# Fitting a helical minibinder to a Flavobacteriaceae PsbP protein

This site on the PsbP protein from Flavobacteriaceae poses a problem of mixed chemistry. Aromatic and aliphatic side chains lie among glutamines and charged residues, so a binder has to cover nonpolar surface without stranding polar groups away from water. The structures and binding effects described here come from computation, not measurement.

Target sequence: MKTRILTLALSFAMTFAFAQEMKTFTKDNYTIDYDTTWEISEQKIQPAVQFMILSDESTQAKDKFRENINLSAESLQGQELNAADYAKISLDQISVQIPGAKIITNESKKLNGIDCQEIIWSADFGNNMILKFKQVIFVRGGTGYALTFSSTTTEFDTYKESANKMLSSFKFVN

Starting binder, 65 residues: MSVRKARKLLKRVRKNPNARFVAYLLFAIVYGFIESADDDEKEELEKIAEELEELRKEYEELKKQ

Folding the sequences together gives this model.
């Protein structure tokens, strides 16, 4: 009796402890949910970047980096690439252009029914600023997408669960 | 990331026009630092972001040829 009650209470408390208030962003034929404590921007300086979701400004005081989620979208120029192909091209560019990049994981997965490649990697960008990235890379309709969570290594695990909820909420609506 | 390191990465991206994915990544990195930068650093980081967009426009124009 007491063990069953404790198990139910722990399950309920754990669910409640991880709940976060979310808002839905819609653009083109997709949606993503984001934590309402984060700020969303659709800057136009880099048109391939569809949006940026920036962490609360308080994180800047700790590590001088505002954690963020962004989506890039680019035409595949008529090439017939799957998610793994596009991810390999992207990873090869990272390896060449960012010396000392360390690939932590590289896995085929599904994002709400869409084949994707999930890559976790890190690099030292100077001044003891080691950044860590989780990228979800997929293809649809001749477009290559990369959905990226960017963080310092020191804050990556702090934001990991919140970032994962936002990343996993991405879906096409048609 | 220091402004100097961001400039070095931008130069590598400009040298290799097929590095568009890294250009998008550099943009995200630069924006992560902008809000913590002092006024001089912020101005330079914003210039780097603008140069990344000019590079993208140059690629698109070359493809039309």
């Amino acid at each position: 009796m007491k063990t069953r009650i404790l198990t139910l209470a722990l399950s309920f408390a754990m669910t409640f402890a991880f709940a976060q208030e979310m808002k839905t962003f819609t653009k083109d034929n997709y949606t993503i949910d984001y934590d309402t404590t984060w700020e969303i921007s659709e800057q136009k300086i880099q048109p391939a970047v569809q949006f940026m979701i920036l962490s609360d400004e308080s994180t800047q005081a700790k590590d001088k980096f505002r954690e963020n989620i962004n989506l890039s979208a680019e035409s595949l120029q008529g090439q017939e690439l799957n998610a793994a192909d596009y991810a390999k091209i992207s990873l090869d560019q990272i390896s060449v252009q960012i010396p000392g990049a360390k690939i932590i994981t590289n896995e085929s997965k599904k994002l709400n029914g869409i084949d994707c490649q999930e890559i976790i990697w890190s690099a030292d960008f100077g001044n003891n600023m080691i950044l860590k990235f989780k990228q979800v890379i997929f293809v649809r309709g001749g477009t290559g997408y990369a959905l990226t969570f960017s963080s310092t290594t020191t804050e990556f695990d702090t934001y990991k669960e919140s970032a994962n909820k936002m990343l996993s909420s991405f879906k096409f609506v048609n | 990331m220091s402004v100097r390191k961001a400039r070095k990465l931008l130069k590598r991206v400009r040298k290799n026009p097929n590095a568009r994915f890294v250009a998008y990544l550099l943009f995200a990195i630069v924006y992560g630092f902008i809000e913590s930068a002092d006024d001089d650093e912020k101005e330079e980081l914003e210039k780097i972001a603008e140069e990344l967009e000019e590079l993208r426009k140059e690629y698109e124009e070359l493809k039309k040829q």

The second of the binder's three helices makes most of the contacts. Each mutant is made from the incumbent, the best design so far, and compared with it.

## The two ends of helix 2

In silico, leucine in place of Arg20 should leave affinity about the same. At the start of binder helix 2, arginine forms a salt bridge with target Glu74 and hydrogen-bonds through its backbone to Gln93. Leucine only grazes both. A new backbone hydrogen bond from binder Ala28 to target Asn68 may offset the loss. The incumbent stays.

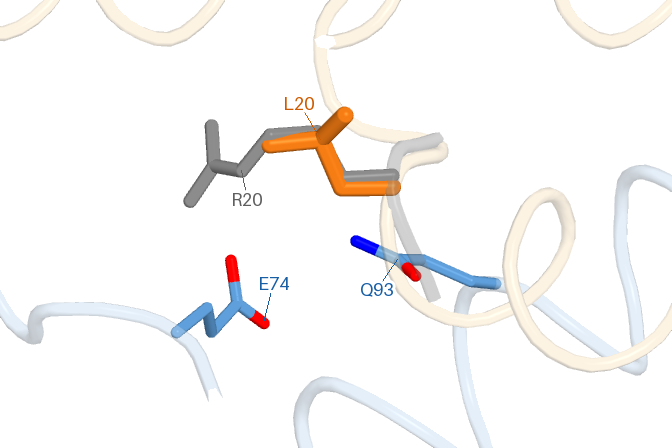
Leucine (orange) in place of binder Arg20 (gray), with target Glu74 and Gln93 in blue. Here and below, any dashes link polar atoms that lie close in one sampled model; the text counts only contacts that most of the models share.

Carrying alanine in place of Glu35, the binder is essentially unchanged in predicted binding. Near the far end of helix 2, glutamate only brushes target Gln60 and Arg66, while alanine rests against Arg66. The carboxylate seems to contribute little here, and the mutation is not kept.

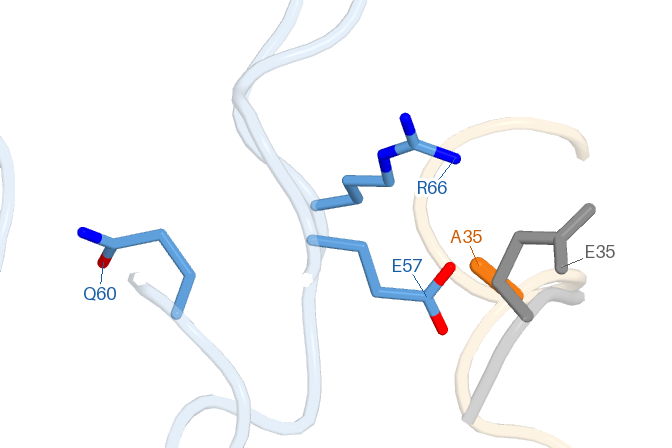
Alanine in place of binder Glu35, with target Glu57, Gln60 and Arg66.

## Around the target's Gln93 and Gln97

Once aspartate is introduced in place of Phe21, the design is predicted to bind far more weakly. The phenyl ring, early in helix 2, lies against target Ser90, Ile94, Gln135 and Ala146. The mutant cannot be placed reliably, but a short carboxylate would probably shed water in this pocket without finding adequate partners.

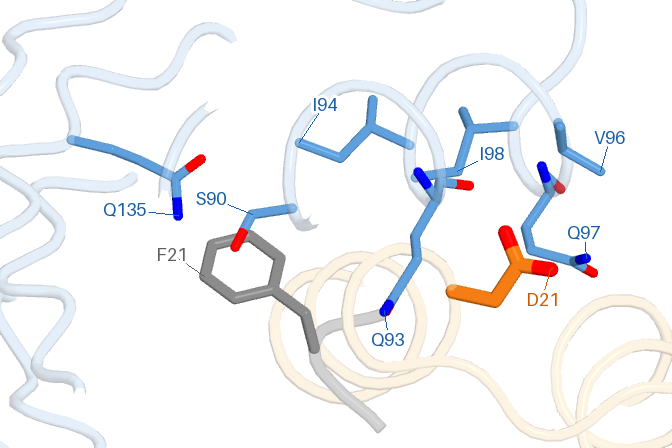
Aspartate in place of binder Phe21, overlaid on the earlier design's pose, with target Ser90, Gln93, Ile94 and Gln135.

Tyrosine in place of Arg20 makes the modelled binder less sticky toward the target. It gives up the salt bridge to target Glu74, and no dependable binding geometry emerges. Since leucine removes the same charge without penalty, the bulky, rigid ring is the likelier cause.

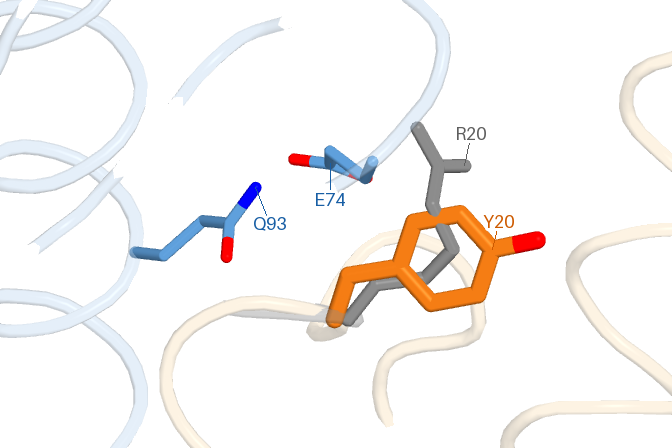
Tyrosine in place of binder Arg20, with target Glu74 and Gln93.

With isoleucine in place of Ala19, predicted affinity goes down. Alanine sits in the loop before helix 2, against target Gln97. The mutant's placement is uncertain, though a larger, branched side chain may crowd this turn.

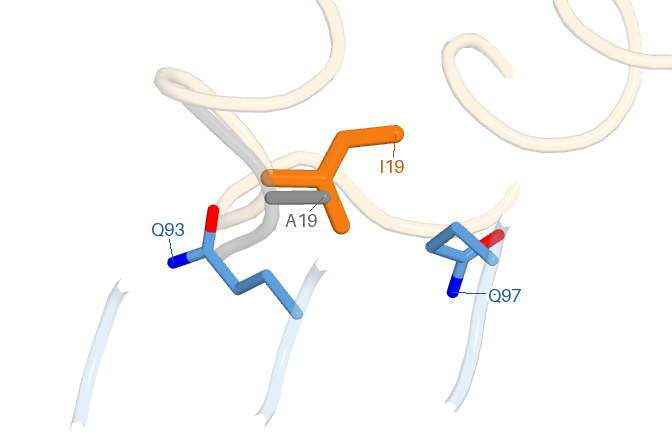
Isoleucine in place of binder Ala19, with target Gln93 and Gln97.

By computation, asparagine in place of Arg12 should lower affinity. From helix 1, arginine lies along target Gln97 and hydrogen-bonds to the backbone of Val96 and Gln97. No trustworthy complex is obtained for the mutant. Asparagine can also donate hydrogen bonds, but probably lacks the reach.

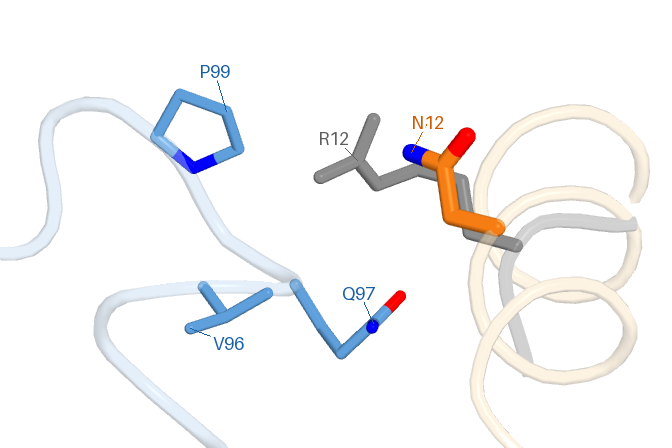
Asparagine in place of binder Arg12, with target Val96, Gln97 and Pro99.

## The target loops at Phe65 and Pro99

Carrying valine in place of Ser36, the binder is improved in predicted binding. At the end of helix 2, serine touches target Lys64 and hydrogen-bonds to its backbone. Valine forfeits that bond but packs against both Lys64 and Phe65, while binder Glu35 gains contact with target Leu54. The added nonpolar contact plausibly outweighs a bond that water can replace. This mutant becomes the incumbent.

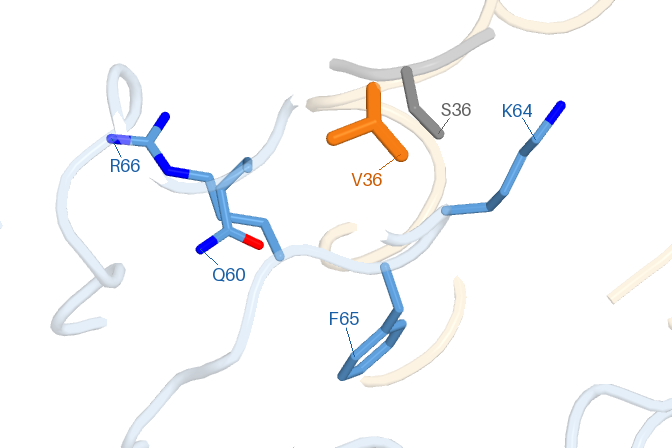
Valine in place of binder Ser36, with target Gln60, Lys64, Phe65 and Arg66.

Once tyrosine stands in place of Arg12, the design becomes a far weaker binder in the model. The incumbent's arginine lies against target Gln97 and bonds to its backbone, whereas the mutant has no reliable pose. Together with asparagine, this suggests a need for arginine's long, flexible reach to the backbone.

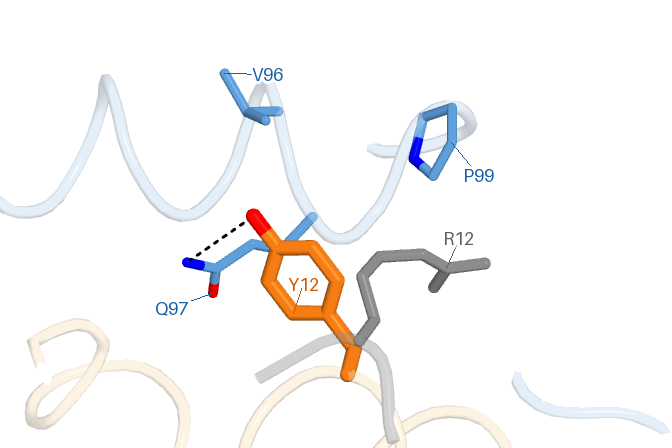
Tyrosine in place of binder Arg12, with target Val96, Gln97 and Pro99.

Tryptophan in place of Phe33 is expected to loosen the binder's hold greatly. Phenylalanine, late in helix 2, nestles among target Lys64, Phe65, Met129 and Leu131. Tryptophan keeps only Met129, and binder Lys5 loses target Phe125. The larger indole apparently cannot settle into the same space.

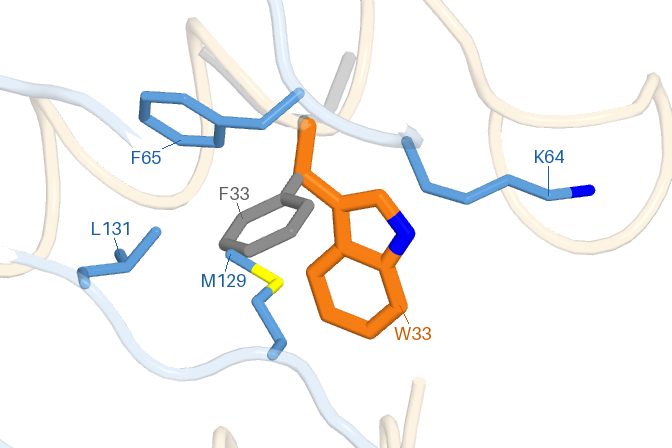
Tryptophan in place of binder Phe33, with target Lys64, Phe65, Met129 and Leu131.

## The target's Gln46 loop

With isoleucine in place of Phe27, predicted affinity rises sharply. In the incumbent, this ring midway along helix 2 has no persistent target contact. Isoleucine meets target Gln46 and Val49, and binder Tyr31 gains a hydrogen bond to Gln46. Farther away, binder Leu25 picks up target Ile94, while helix 1 trades contacts at target Gln97 and Ile98 for one at Phe125. The more compact side chain may let the helix seat better. Ile27 joins Val36 in the incumbent.

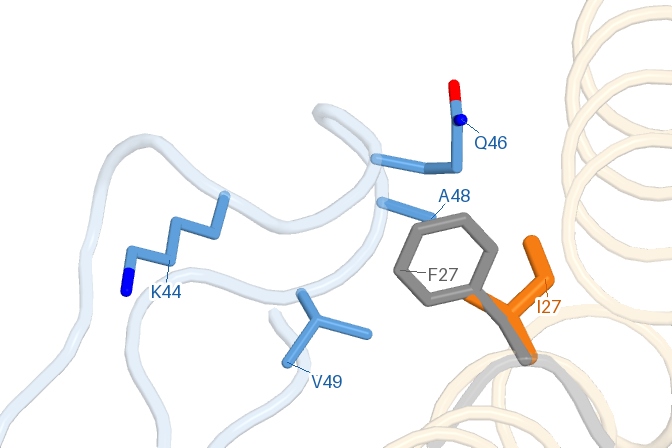
Isoleucine in place of binder Phe27, with target Lys44, Gln46, Ala48 and Val49.

In silico, lysine in place of Ala49 should lower affinity greatly. Alanine, on helix 3, only skims target Gln46, and lysine finds no lasting partner. Despite some gains elsewhere, binder Tyr24, Leu25 and Ile27 lose target Ala48, Ile94 and Gln46, respectively. The long, charged side chain may act indirectly, by disturbing how helix 2 sits.

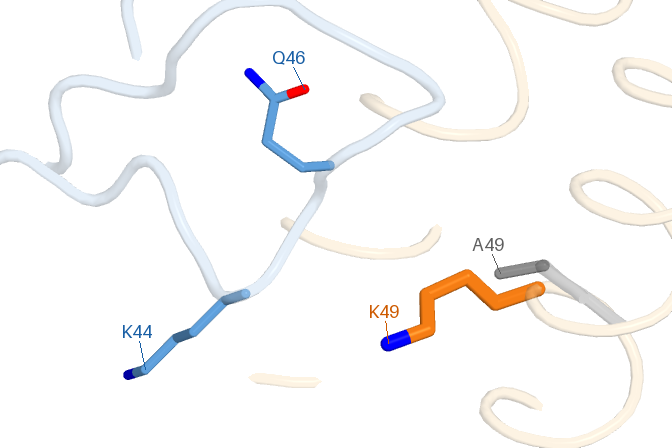
Lysine in place of binder Ala49, with target Lys44 and Gln46.

## The first half of helix 2

Carrying lysine in place of Leu25, the binder is impaired in predicted binding. Leucine lies against target Ile94 and Trp121, whereas lysine makes only glancing contact with Ser90, Gln135 and Ala146. Binder Arg20 and Phe21 also lose their backbone hydrogen bonds to target Gln93. A charge seems poorly suited to this hydrophobic patch.

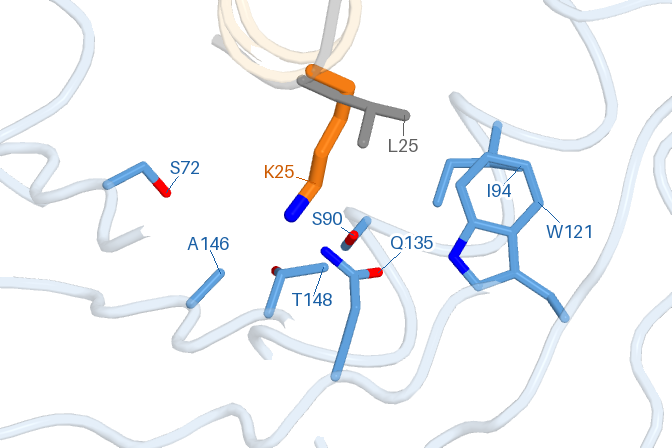
Lysine in place of binder Leu25, with target Ser90, Ile94, Trp121, Gln135 and Ala146.

Once leucine is introduced in place of Arg20, now alongside Ile27 and Val36, the design is predicted to bind more tightly. The salt bridge to target Glu74 goes, but this time leucine retains both packing against Glu74 and the backbone hydrogen bond to Gln93. That may be why the same mutation fares differently in this background, although no new contact explains the gain. Leu20 is carried forward.

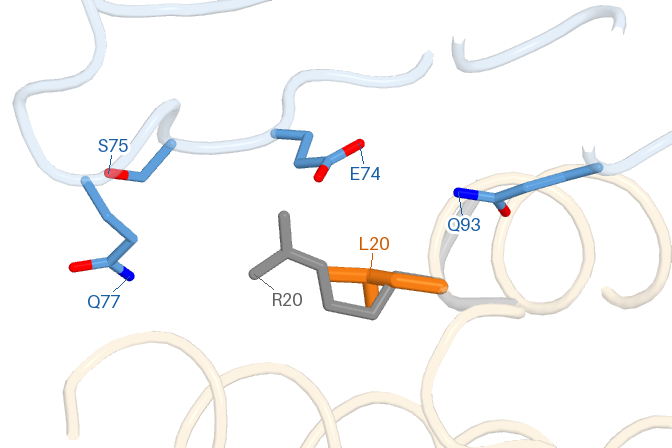
Leucine in place of binder Arg20, with target Glu74, Ser75, Gln77 and Gln93.

Valine in place of Ile27 renders the modelled binder far less sticky. One carbon shorter, it keeps target Gln46 but no longer reaches Val49. Binder Leu20 also loses its hold on target Glu74 and Gln93. With both phenylalanine and valine faring worse than isoleucine, this position appears to demand a close match in size and shape.

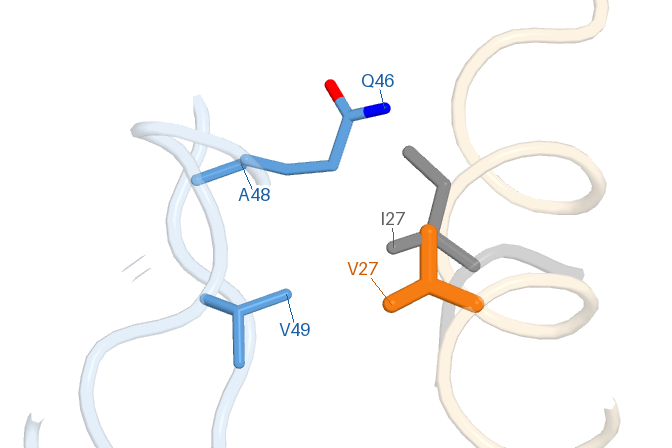
Valine in place of binder Ile27, with target Gln46, Ala48 and Val49.

With arginine in place of Val22, computed affinity falls steeply. Both side chains contact target Gln93, Ile94 and Gln97, but the mutant loses the hydrogen bonds between Gln93 and the backbone of binder residues 20, 21 and 22. Amides in a helix's first turn lack partners within the helix, and Gln93 appears to cap them. Arginine's bulk may push that cap out of place.

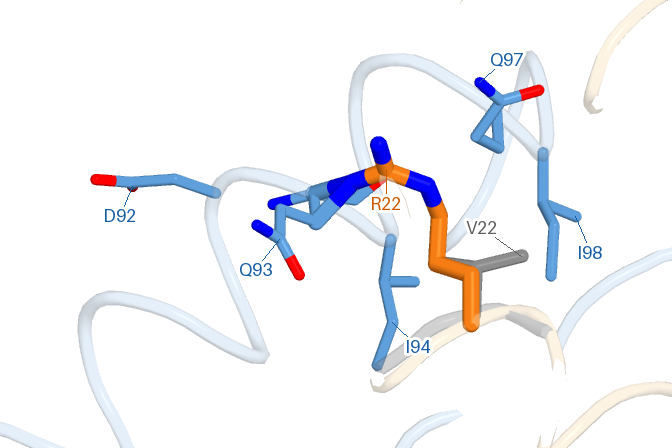
Arginine in place of binder Val22, with target Gln93, Ile94, Gln97 and Ile98.

## Around the target's Glu74 strand

By computation, threonine in place of Glu60 should not appreciably alter affinity. On helix 3, glutamate lies at the very edge of contact with target Ser75 and Gln77, and threonine just brushes Gln77. Neither seems to contribute much, so Glu60 stays.

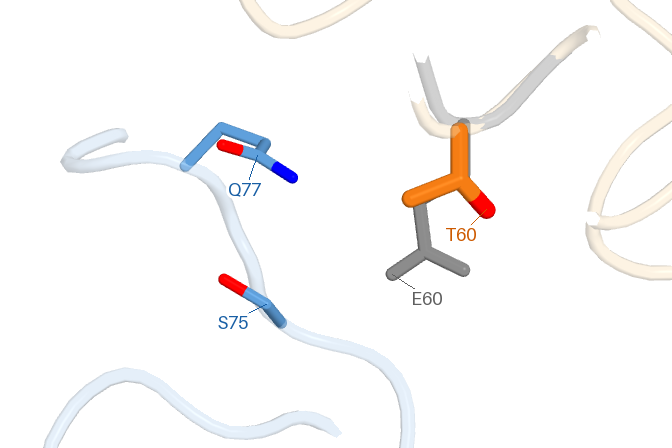
Threonine in place of binder Glu60, with target Ser75 and Gln77.

Carrying arginine in place of Phe21, the binder is about level with the incumbent in predicted binding. Arginine gives up the ring's contacts with target Ile94 and Ala146, but keeps Tyr86, Ser90 and the backbone bond to Gln93. It adds hydrogen bonds to target Ser72 and Tyr86 and a salt bridge to Glu74. Unlike aspartate, it seems to have the length and charge to repay lost packing with polar contacts. Phe21 is retained.

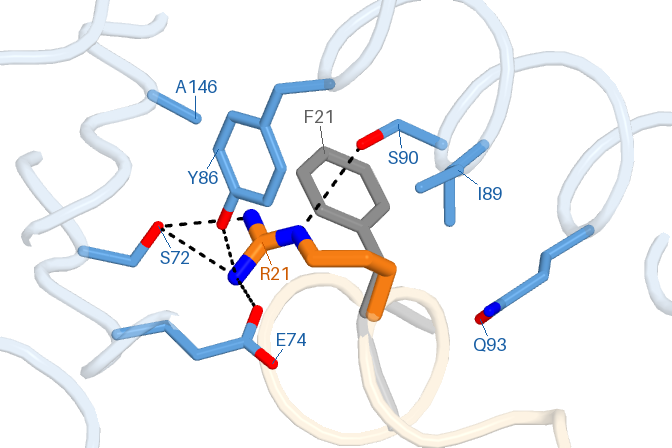
Arginine in place of binder Phe21, with target Ser72, Glu74, Tyr86, Ser90 and Gln93.

## The whole interface

The best design overall carries leucine in place of Arg20, isoleucine in place of Phe27 and valine in place of Ser36. It is predicted to bind far better than the starting design, and its interface is modelled with confidence.

Final binder: MSVRKARKLLKRVRKNPNALFVAYLLIAIVYGFIEVADDDEKEELEKIAEELEELRKEYEELKKQ

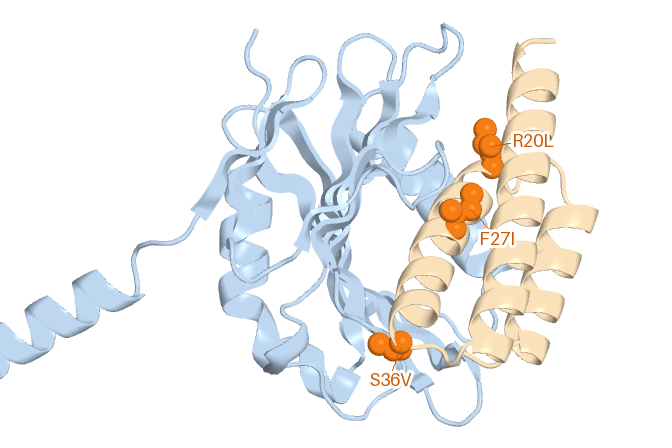
The final complex, with the target in pale blue, the binder in pale orange and the side chains that differ from the start as orange spheres.

The predictions favor a binder whose second helix carries the interface with closely fitted, mostly nonpolar side chains: leucine at 25 against target Ile94 and Trp121, isoleucine at 27 against Gln46 and Val49, and phenylalanine at 33 and valine at 36 against Lys64 and Phe65. Binder position 21 accepts either phenylalanine or an arginine that reaches polar partners.

They also favor preserving the hydrogen bonds around target Gln93 and Gln97. On the binder, that means arginine at 12, compact residues at 19 and 22, and leucine at 20 once Ile27 and Val36 are present. Binder positions 35 and 60 tolerate the smaller residues tried.

The changes to avoid, on these predictions, are aspartate at 21, lysine at 25, tyrosine at 20, asparagine or tyrosine at 12, added bulk at 19, 22, 33 or 49, and a ring or a shorter branch at 27.